# Designing a minibinder against a Rhizobium meliloti response regulator

The target is a response regulator from Rhizobium meliloti, possibly just one domain of it.

Target sequence: MQSITIVLVGDEGLLLLEFEEALTAGGFDVVCFSSGAKAITYLASKGCRAEGVVTDIRLSDPSTNGWAVARIARNTATEMAVVYISGDSAAEWAINGVPNSMMLEKPFAMAEMITAVDQLLNDRSTGPASA

Its site has a hydrophobic patch (Gly13, Leu14, Leu16, Leu17) beside acidic helix residues (Glu18, Glu20, Glu21). Nearby lie Cys32 and Phe33 on a strand, Ser34 in a loop and Lys38 on another helix.

Starting binder, 94 residues: SSPVEAALLANPDYRAARAIPNVEVDVDGDHVVIRFGDDDDQALNASAAILRAIRANPGEMDITISARPAARSSAEALAEVLRRRFGDRVTLLQ

Predicted structure:
């Protein structure tokens, strides 16, 4: 069985490696980006095999943010699992989040991130979350 | 020569890390030497691959990491994660 690829986007290297470690232990292949612009380029590319994205909402690149990353990911794959990571309130997620996404508010346990990704992927797999 | 070296050289993630531009990763016996160049994203993805390779290898290792300034953030992150397993056997060069 080939592992599911998750794109991980954030601007804090230590935190990204910790998230990567947790996702890998959860059974995923991970591709990391510290730049939202580079993540968007990858997600829009023909070579993208990602089935999920975990992204900080705020990124240091002023030209983009996690909302934009997720929208591009869903343009590429309509069933893309999307998990946002935030230090802010859920109000922005209700307005800006793509449908059928999840948000994790910092601080959270790494197990919560794995559970969120698994749940979204499972929801995709168990039924026609159809149009 | 060593079981650590043989296992790392055969590991696909180790080979993937060596293929990333501006990244040098070498193993000699039980000593792993990692050098990051001027691209922090390349260093970050190499760090992820290196961690996968090292997690697959239960042996003791000494690890030395250096980086050009642009990739210092990833080098510091990698060193911090590796120190959780290897402690003082991880050296991040100034």
């Amino acid at each position: 069985m080939q592992s599911i690829t998750i794109v991980l986007v954030g601007d804090e290297g230590l935190l990204l490696l910790e998230f990567e470690e947790a996702l890998t232990a959860g059974g995923f292949d991970v591709v990391c980006f510290s730049s939202g612009a580079k993540a968007i380029t990858y997600l829009a590319s023909k070579g993208c095999r990602a089935e999920g994205v975990v992204t900080d909402i705020r990124l240091s690149d002023p030209s983009t943010n996690g909302w934009a990353v997720a929208r591009i990911a869903r343009n590429t794959a309509t069933e893309m699992a999307v998990v946002y990571i935030s230090g802010d309130s859920a109000a922005e997620w209700a307005i800006n989040g793509v449908p059928n996404s999840m948000m994790l508010e910092k601080p959270f346990a790494m197990a919560e991130m794995i559970t969120a990704v698994d749940q979204l992927l499972n929801d995709r797999s168990t039924g026609p979350a159809s149009a | 020569s060593s079981p650590v070296e043989a296992a790392l050289l055969a590991n696909p993630d180790y080979r993937a890390a060596r293929a990333i531009p501006n990244v040098e990763v070498d193993v000699d016996g039980d000593h792993v030497v990692i050098r990051f160049g001027d691209d922090d994203d390349q260093a970050l993805n190499a760090s992820a691959a290196i961690l996968r390779a090292i997690r697959a290898n239960p042996g003791e290792m000494d690890i030395t990491i250096s980086a050009r300034p642009a990739a210092r953030s990833s080098a510091e992150a990698l060193a911090e994660v590796l120190r959780r397993r290897f402690g003082d056997r991880v050296t991040l060069l100034q």

The binder meets this site mainly through helices 3 and 4. All structures and binding outcomes here come from calculation, not measurement. Each variant makes replacements in the binder and is compared with the working design, the best one so far.

## Around the target's hydrophobic patch and glutamates

Q: What does methionine in place of Ser74, on helix 4, do?

A: Predicted binding is essentially unchanged, so the working design stays. Unlike serine, methionine rests against target Gly13 and Leu17, and binder Leu44 gains target Phe33. Losses may offset this: Leu44 leaves target Leu17, and binder Asp39 loses its salt bridge to target Lys38.

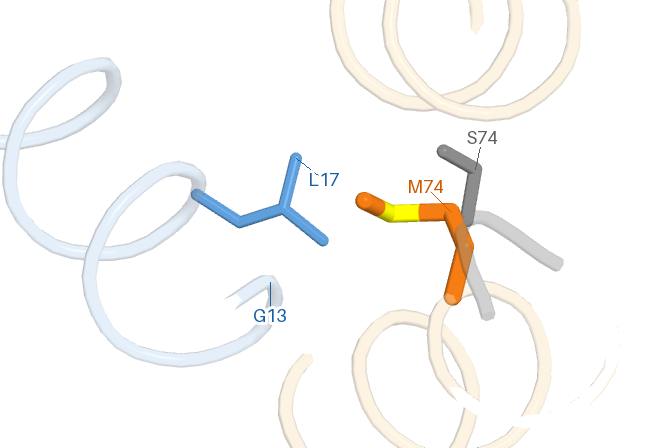
Methionine (orange) in place of Ser74 (gray), with target Gly13 and Leu17 (blue). These views use one predicted model apiece and draw its polar contacts as dashes; the discussion ignores those that don't recur across predictions.

Q: How does leucine in place of Arg55, on helix 3, fare?

A: Predicted binding is weaker. Arginine forms a salt bridge with target Glu20 and lies against Glu21. Leucine has no charge to offer them, and the variant finds no reliable placement.

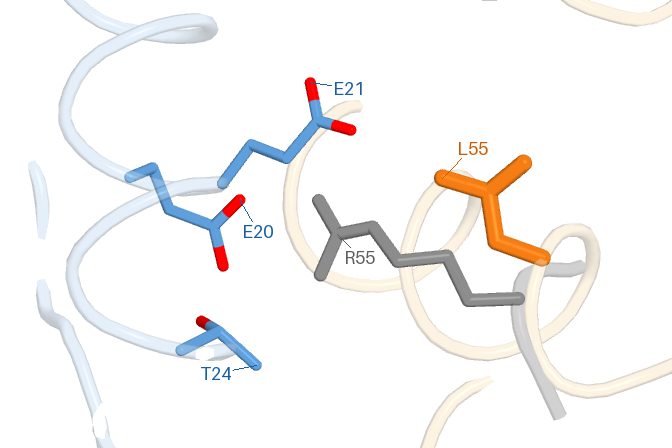
Leucine in place of Arg55, overlaid on the earlier pose, with target Glu20, Glu21 and Thr24.

Q: And tyrosine in place of Arg55?

A: The calculation disfavors it. Tyrosine can donate a hydrogen bond, but that probably cannot substitute for the charge pairing with target Glu20. Its own contacts are uncertain.

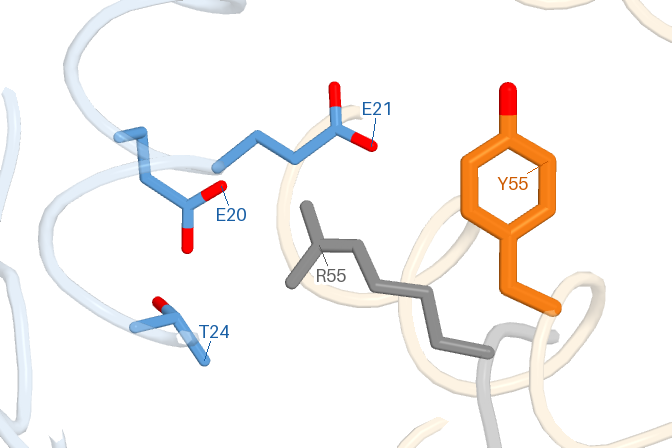
Tyrosine in place of Arg55, with target Glu20, Glu21 and Thr24.

## Across the binder's two contact helices

Q: What follows from tyrosine in place of Asp39, alanine in place of Asp41 and lysine in place of Arg84?

A: Predicted binding is much weaker. Both aspartates, in a loop and on helix 3, paired with target Lys38, and Asp41 also hydrogen-bonded to target Ser34. Arg84 on helix 4 paired with target Glu18. Lost charge pairs may be responsible, but the new arrangement is unclear and no replacement is isolated.

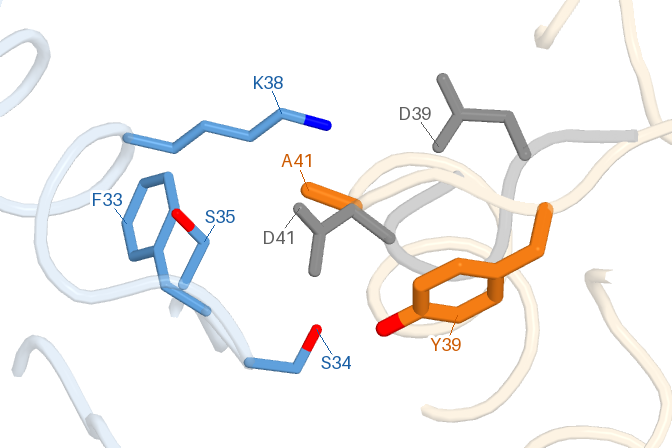
Alanine in place of Asp41 and tyrosine in place of Asp39, overlaid on the earlier pose, with target Ser34 and Lys38.

Q: What about arginine in place of Leu78, on helix 4?

A: Predicted binding is greatly reduced. Leucine only grazes target Leu17, but a long, charged side chain may suit this greasy neighborhood poorly or disturb the binder's own packing. No dependable complex emerges.

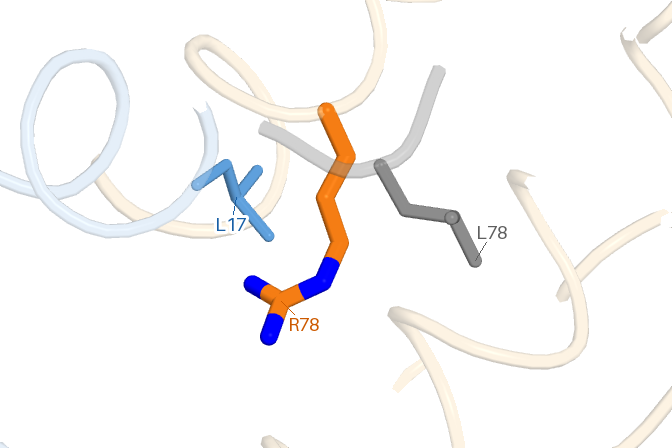
Arginine in place of Leu78, with target Leu17.

Q: How do leucine in place of Asn45 and tryptophan in place of Glu80 fare?

A: The pair is strongly disfavored by the calculation. Asn45 on helix 3 hydrogen-bonded to the backbone of target Cys32, which leucine's side chain cannot do. Glu80 on helix 4 lay against target Leu14, where tryptophan may be too bulky. With the pose unresolved, either could be responsible.

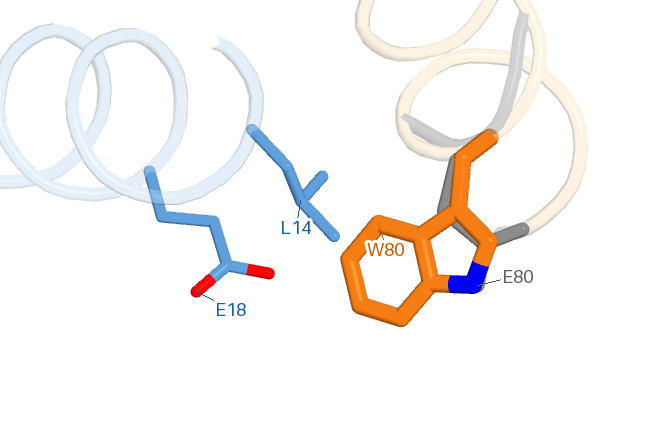
Tryptophan in place of Glu80, overlaid on the earlier pose, with target Leu14 and Glu18.

Q: What happens with glutamate in place of Ala16, alanine in place of Leu51 and tyrosine in place of Val81?

A: Predicted binding is stronger, and this becomes the working design. On helix 4, valine scarcely reached the target, whereas tyrosine covers target Leu14 and Leu17 and hydrogen-bonds to Glu21. Binder positions 44 and 51 lose contact with target Leu17, while binder Arg52 settles against target Glu20. Binder position 16, on helix 2, makes no lasting contact either way. Tyrosine is a plausible contributor, but this variant does not isolate it.

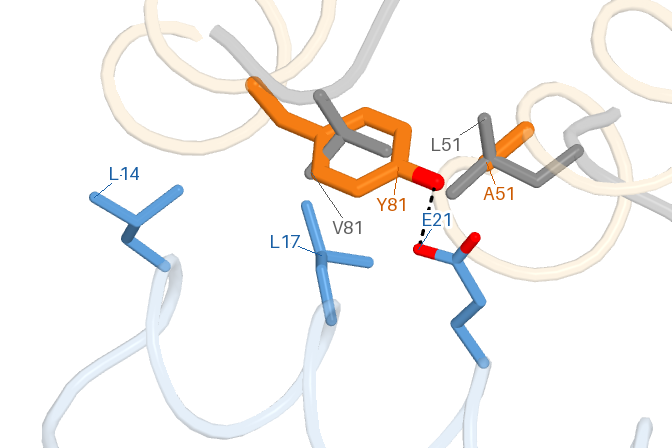
Tyrosine in place of Val81 and alanine in place of Leu51, with target Leu14, Leu17 and Glu21.

Q: What do glutamate in place of Gln42 and glutamine in place of Asn45 do on helix 3?

A: The calculation favors the pair, and both are kept. Gln45 retains the hydrogen bond to the backbone of target Cys32, and position 42 has no steady partner before or after. The contacts do not explain the gain.

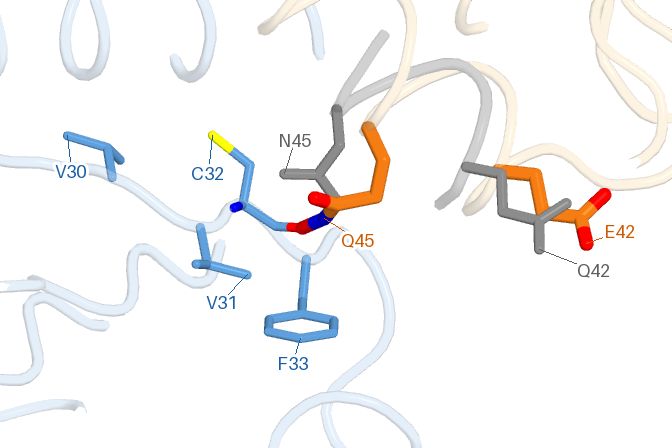
Glutamine in place of Asn45 and glutamate in place of Gln42, with target Val30 through Phe33.

Q: How does tyrosine in place of Ala77, on helix 4, fare?

A: Predicted binding is much weaker. Alanine sat against target Gly13 and Leu14. Tyrosine keeps Leu14 and hydrogen-bonds to target Glu18, but the binder shifts. Despite other new contacts, binder Asp41 loses its bonds to target Ser34 and Lys38, and binder Leu44 leaves Ser34. The ring probably needs more room than the original pose allows.

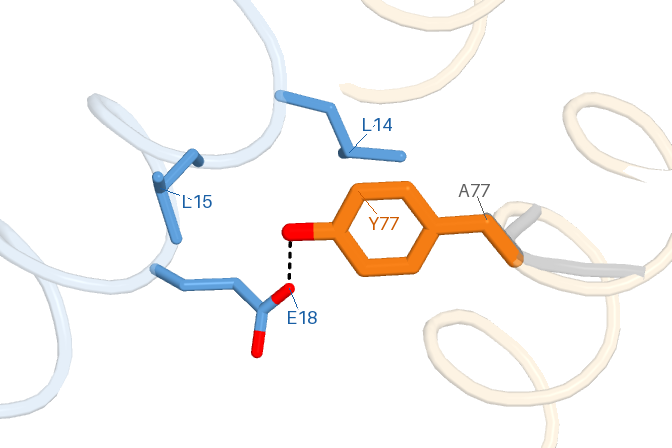
Tyrosine in place of Ala77, with the old binder overlaid on the new pose, beside target Leu14, Leu15 and Glu18.

Q: What does methionine in place of Ser74 do in the present working design?

A: Predicted binding is improved, and Met74 is carried forward. It again reaches target Gly13 and Leu17, where serine made no steady contact. Binder Leu44 gains target Leu16, while binder Asp41 loses its hydrogen bond to target Ser34. The same replacement was neutral earlier, so its value seems to depend on the surrounding residues.

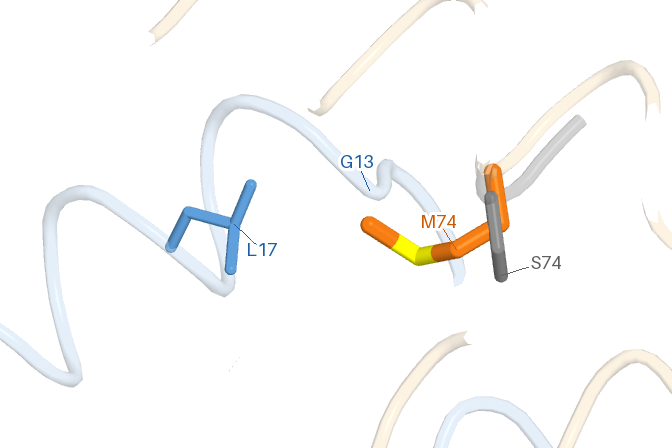
Methionine in place of Ser74, with target Gly13 and Leu17.

Q: What about valine in place of Tyr81?

A: Predicted binding is greatly reduced. Valine still touches target Leu17 but loses the packing and hydrogen bond with Glu21, although binder Asp41 regains its bond to target Ser34. This single reversal shows that tyrosine matters in this design, probably by spanning nonpolar and acidic surfaces.

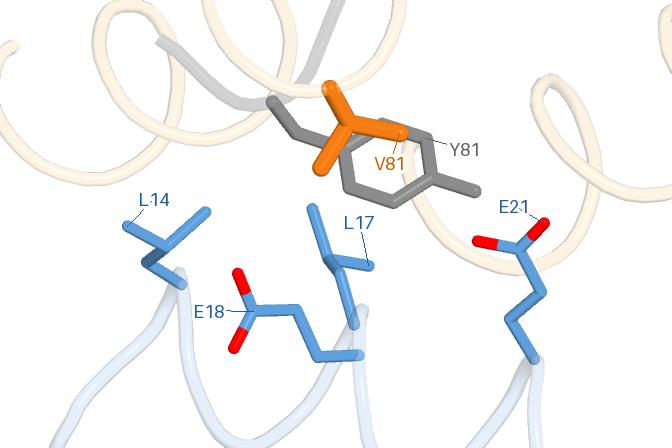
Valine in place of Tyr81, with target Leu14, Leu17, Glu18 and Glu21.

## Helix 3 and its neighbors

Q: What comes of lysine in place of Asp40, valine in place of Asp41 and histidine in place of Gln45?

A: The calculation strongly disfavors them. Asp40 hydrogen-bonded to target Ser34, Asp41 lay against target Lys38, and Gln45 brushed the target's strand. The variant has no trustworthy pose. Removing acids and adding positive charge near Lys38 may hurt, though the individual effects cannot be separated.

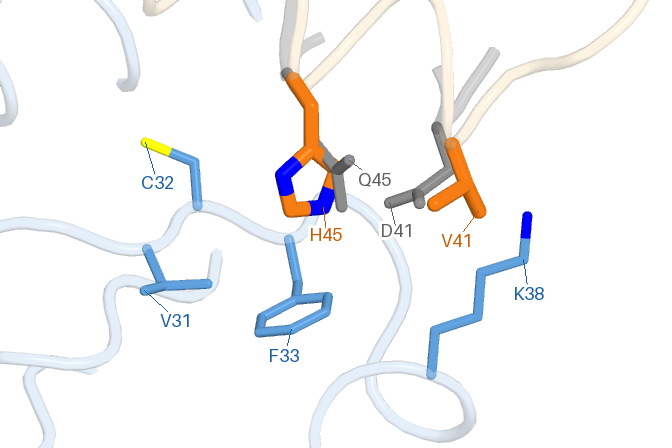
Valine in place of Asp41 and histidine in place of Gln45, overlaid on the earlier pose, with target Cys32, Phe33 and Lys38.

Q: How does arginine in place of Ser47 fare?

A: Predicted binding is far weaker. The small serine fits against target Leu17, where arginine probably brings too much bulk and an unpaired charge. The model cannot place this variant reliably.

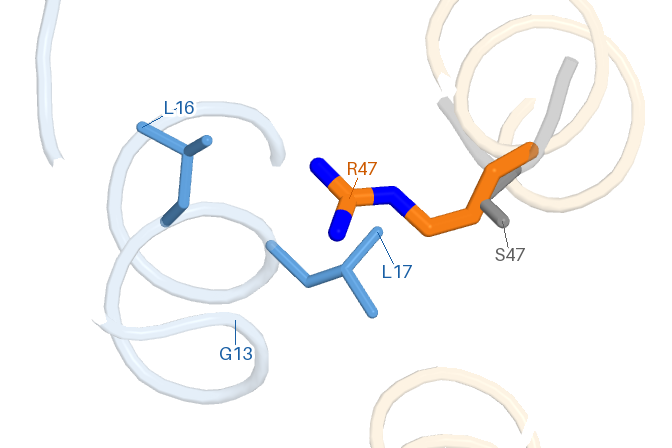
Arginine in place of Ser47, with target Gly13, Leu16 and Leu17.

Q: What happens with alanine in place of Asp40, valine in place of Arg52 and histidine in place of Arg55?

A: Predicted binding is sharply reduced. The old side chains supplied a hydrogen bond to target Ser34 and salt bridges to Glu20. The new contacts are uncertain. Losing positive charge is a plausible cause, but no single replacement can be blamed.

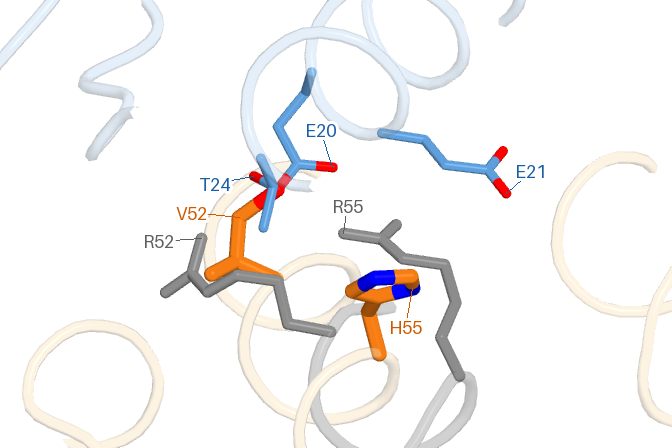
Valine in place of Arg52 and histidine in place of Arg55, with target Glu20, Glu21 and Thr24.

Q: And glycine in place of Arg55?

A: It is strongly disfavored by the calculation. Glycine keeps neither the salt bridge to target Glu20 nor the contact with Glu21, and its flexibility may also loosen the helix.

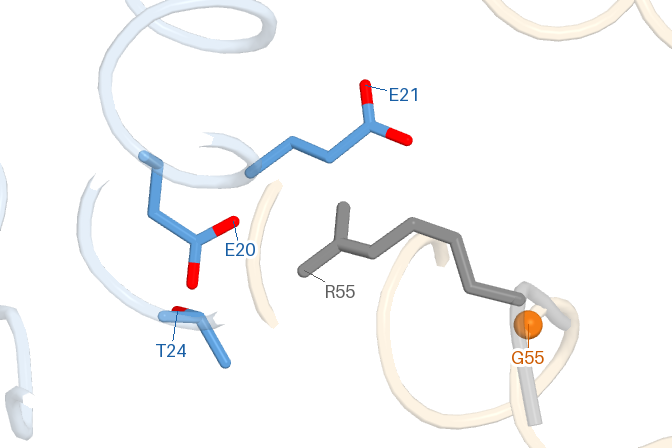
Glycine in place of Arg55, with target Glu20, Glu21 and Thr24.

Q: What does methionine in place of Ala48 do?

A: Predicted binding is stronger, and Met48 joins the working design. Alanine only skimmed the surface, while methionine nestles against target Leu16, Leu17, Glu20 and Cys32. Its flexible, nonpolar chain appears to fill space between the target's helix and strand.

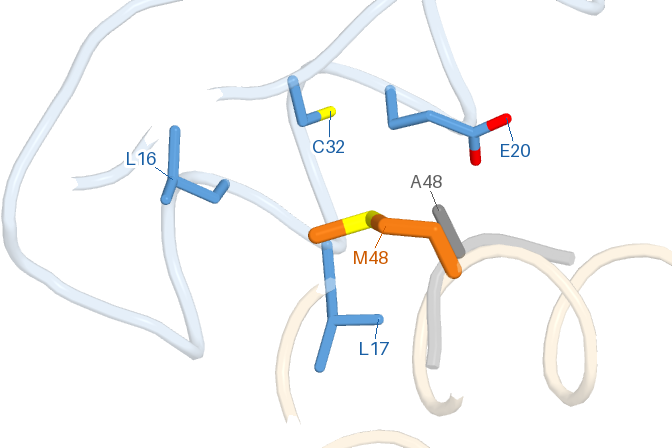
Methionine in place of Ala48, with target Leu16, Leu17, Glu20 and Cys32.

Q: How does leucine in place of Arg55 fare in this working design?

A: Predicted binding is much weaker. Arginine still pairs with target Glu20 and leans on Glu21, and leucine again yields no convincing complex. The intervening gains apparently cannot cover for the missing charge.

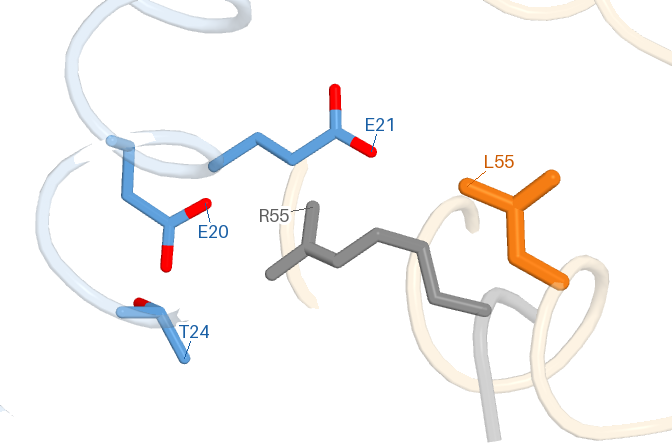
Leucine in place of Arg55, with target Glu20, Glu21 and Thr24.

Q: What follows from arginine in place of Gln45, methionine in place of Leu78 and glutamine in place of Tyr81?

A: Predicted binding is greatly reduced. Gln45 bonded to the backbone of target Cys32, Leu78 and Tyr81 covered target Leu17, and Tyr81 bonded to target Glu21. A cost for losing the ring would fit the valine result, but the replacements come together and the new pose is unsettled.

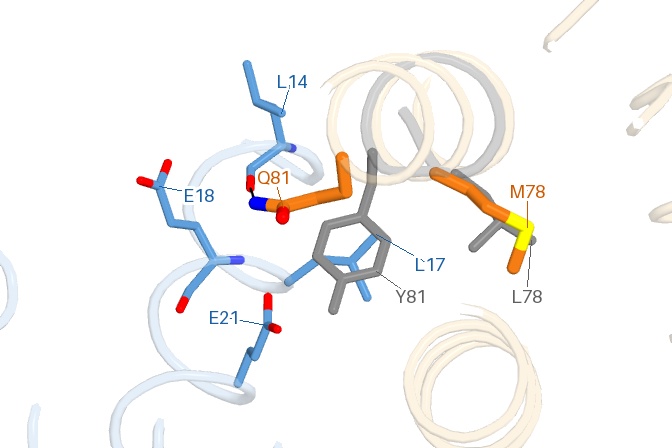
Glutamine in place of Tyr81 and methionine in place of Leu78, with target Leu14, Leu17, Glu18 and Glu21.

## The whole interface

The best design overall carries Glu16, Glu42, Gln45, Met48, Ala51, Met74 and Tyr81. Its predicted binding is far stronger than the starting binder's, and its interface is modelled with confidence.

Final sequence: SSPVEAALLANPDYREARAIPNVEVDVDGDHVVIRFGDDDDEALQASMAIARAIRANPGEMDITISARPAARSMAEALAEYLRRRFGDRVTLLQ

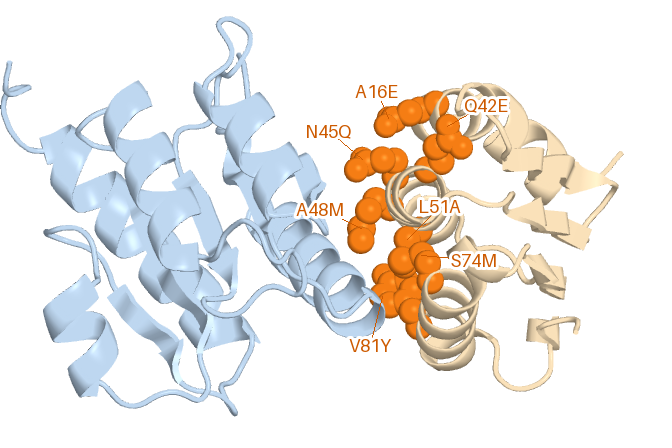
The final complex, with the target pale blue, the binder pale orange and side chains that differ from the start as orange spheres.

## What this site wants from a binder

The predictions favor nonpolar cover around target Leu17, supplied by binder Met48, Met74, Leu78 and Tyr81, whose hydroxyl also reaches target Glu21. Binder Ala77 and Glu80 lie against target Leu14.

Around that center, they favor complementary charges: binder Arg52 and Arg55 at target Glu20, binder Arg84 at target Glu18 and Glu21, and binder Asp41 at target Lys38. The evidence is firmest for Arg55, the only one of these replaced alone. Along the target's strand, the favored design uses Leu44 for packing and an amide at position 45 for a backbone hydrogen bond.

The predictions argue against uncharged replacements for Arg55, arginine at binder positions 47 or 78, a bulky ring at 77, and giving up the tyrosine at 81.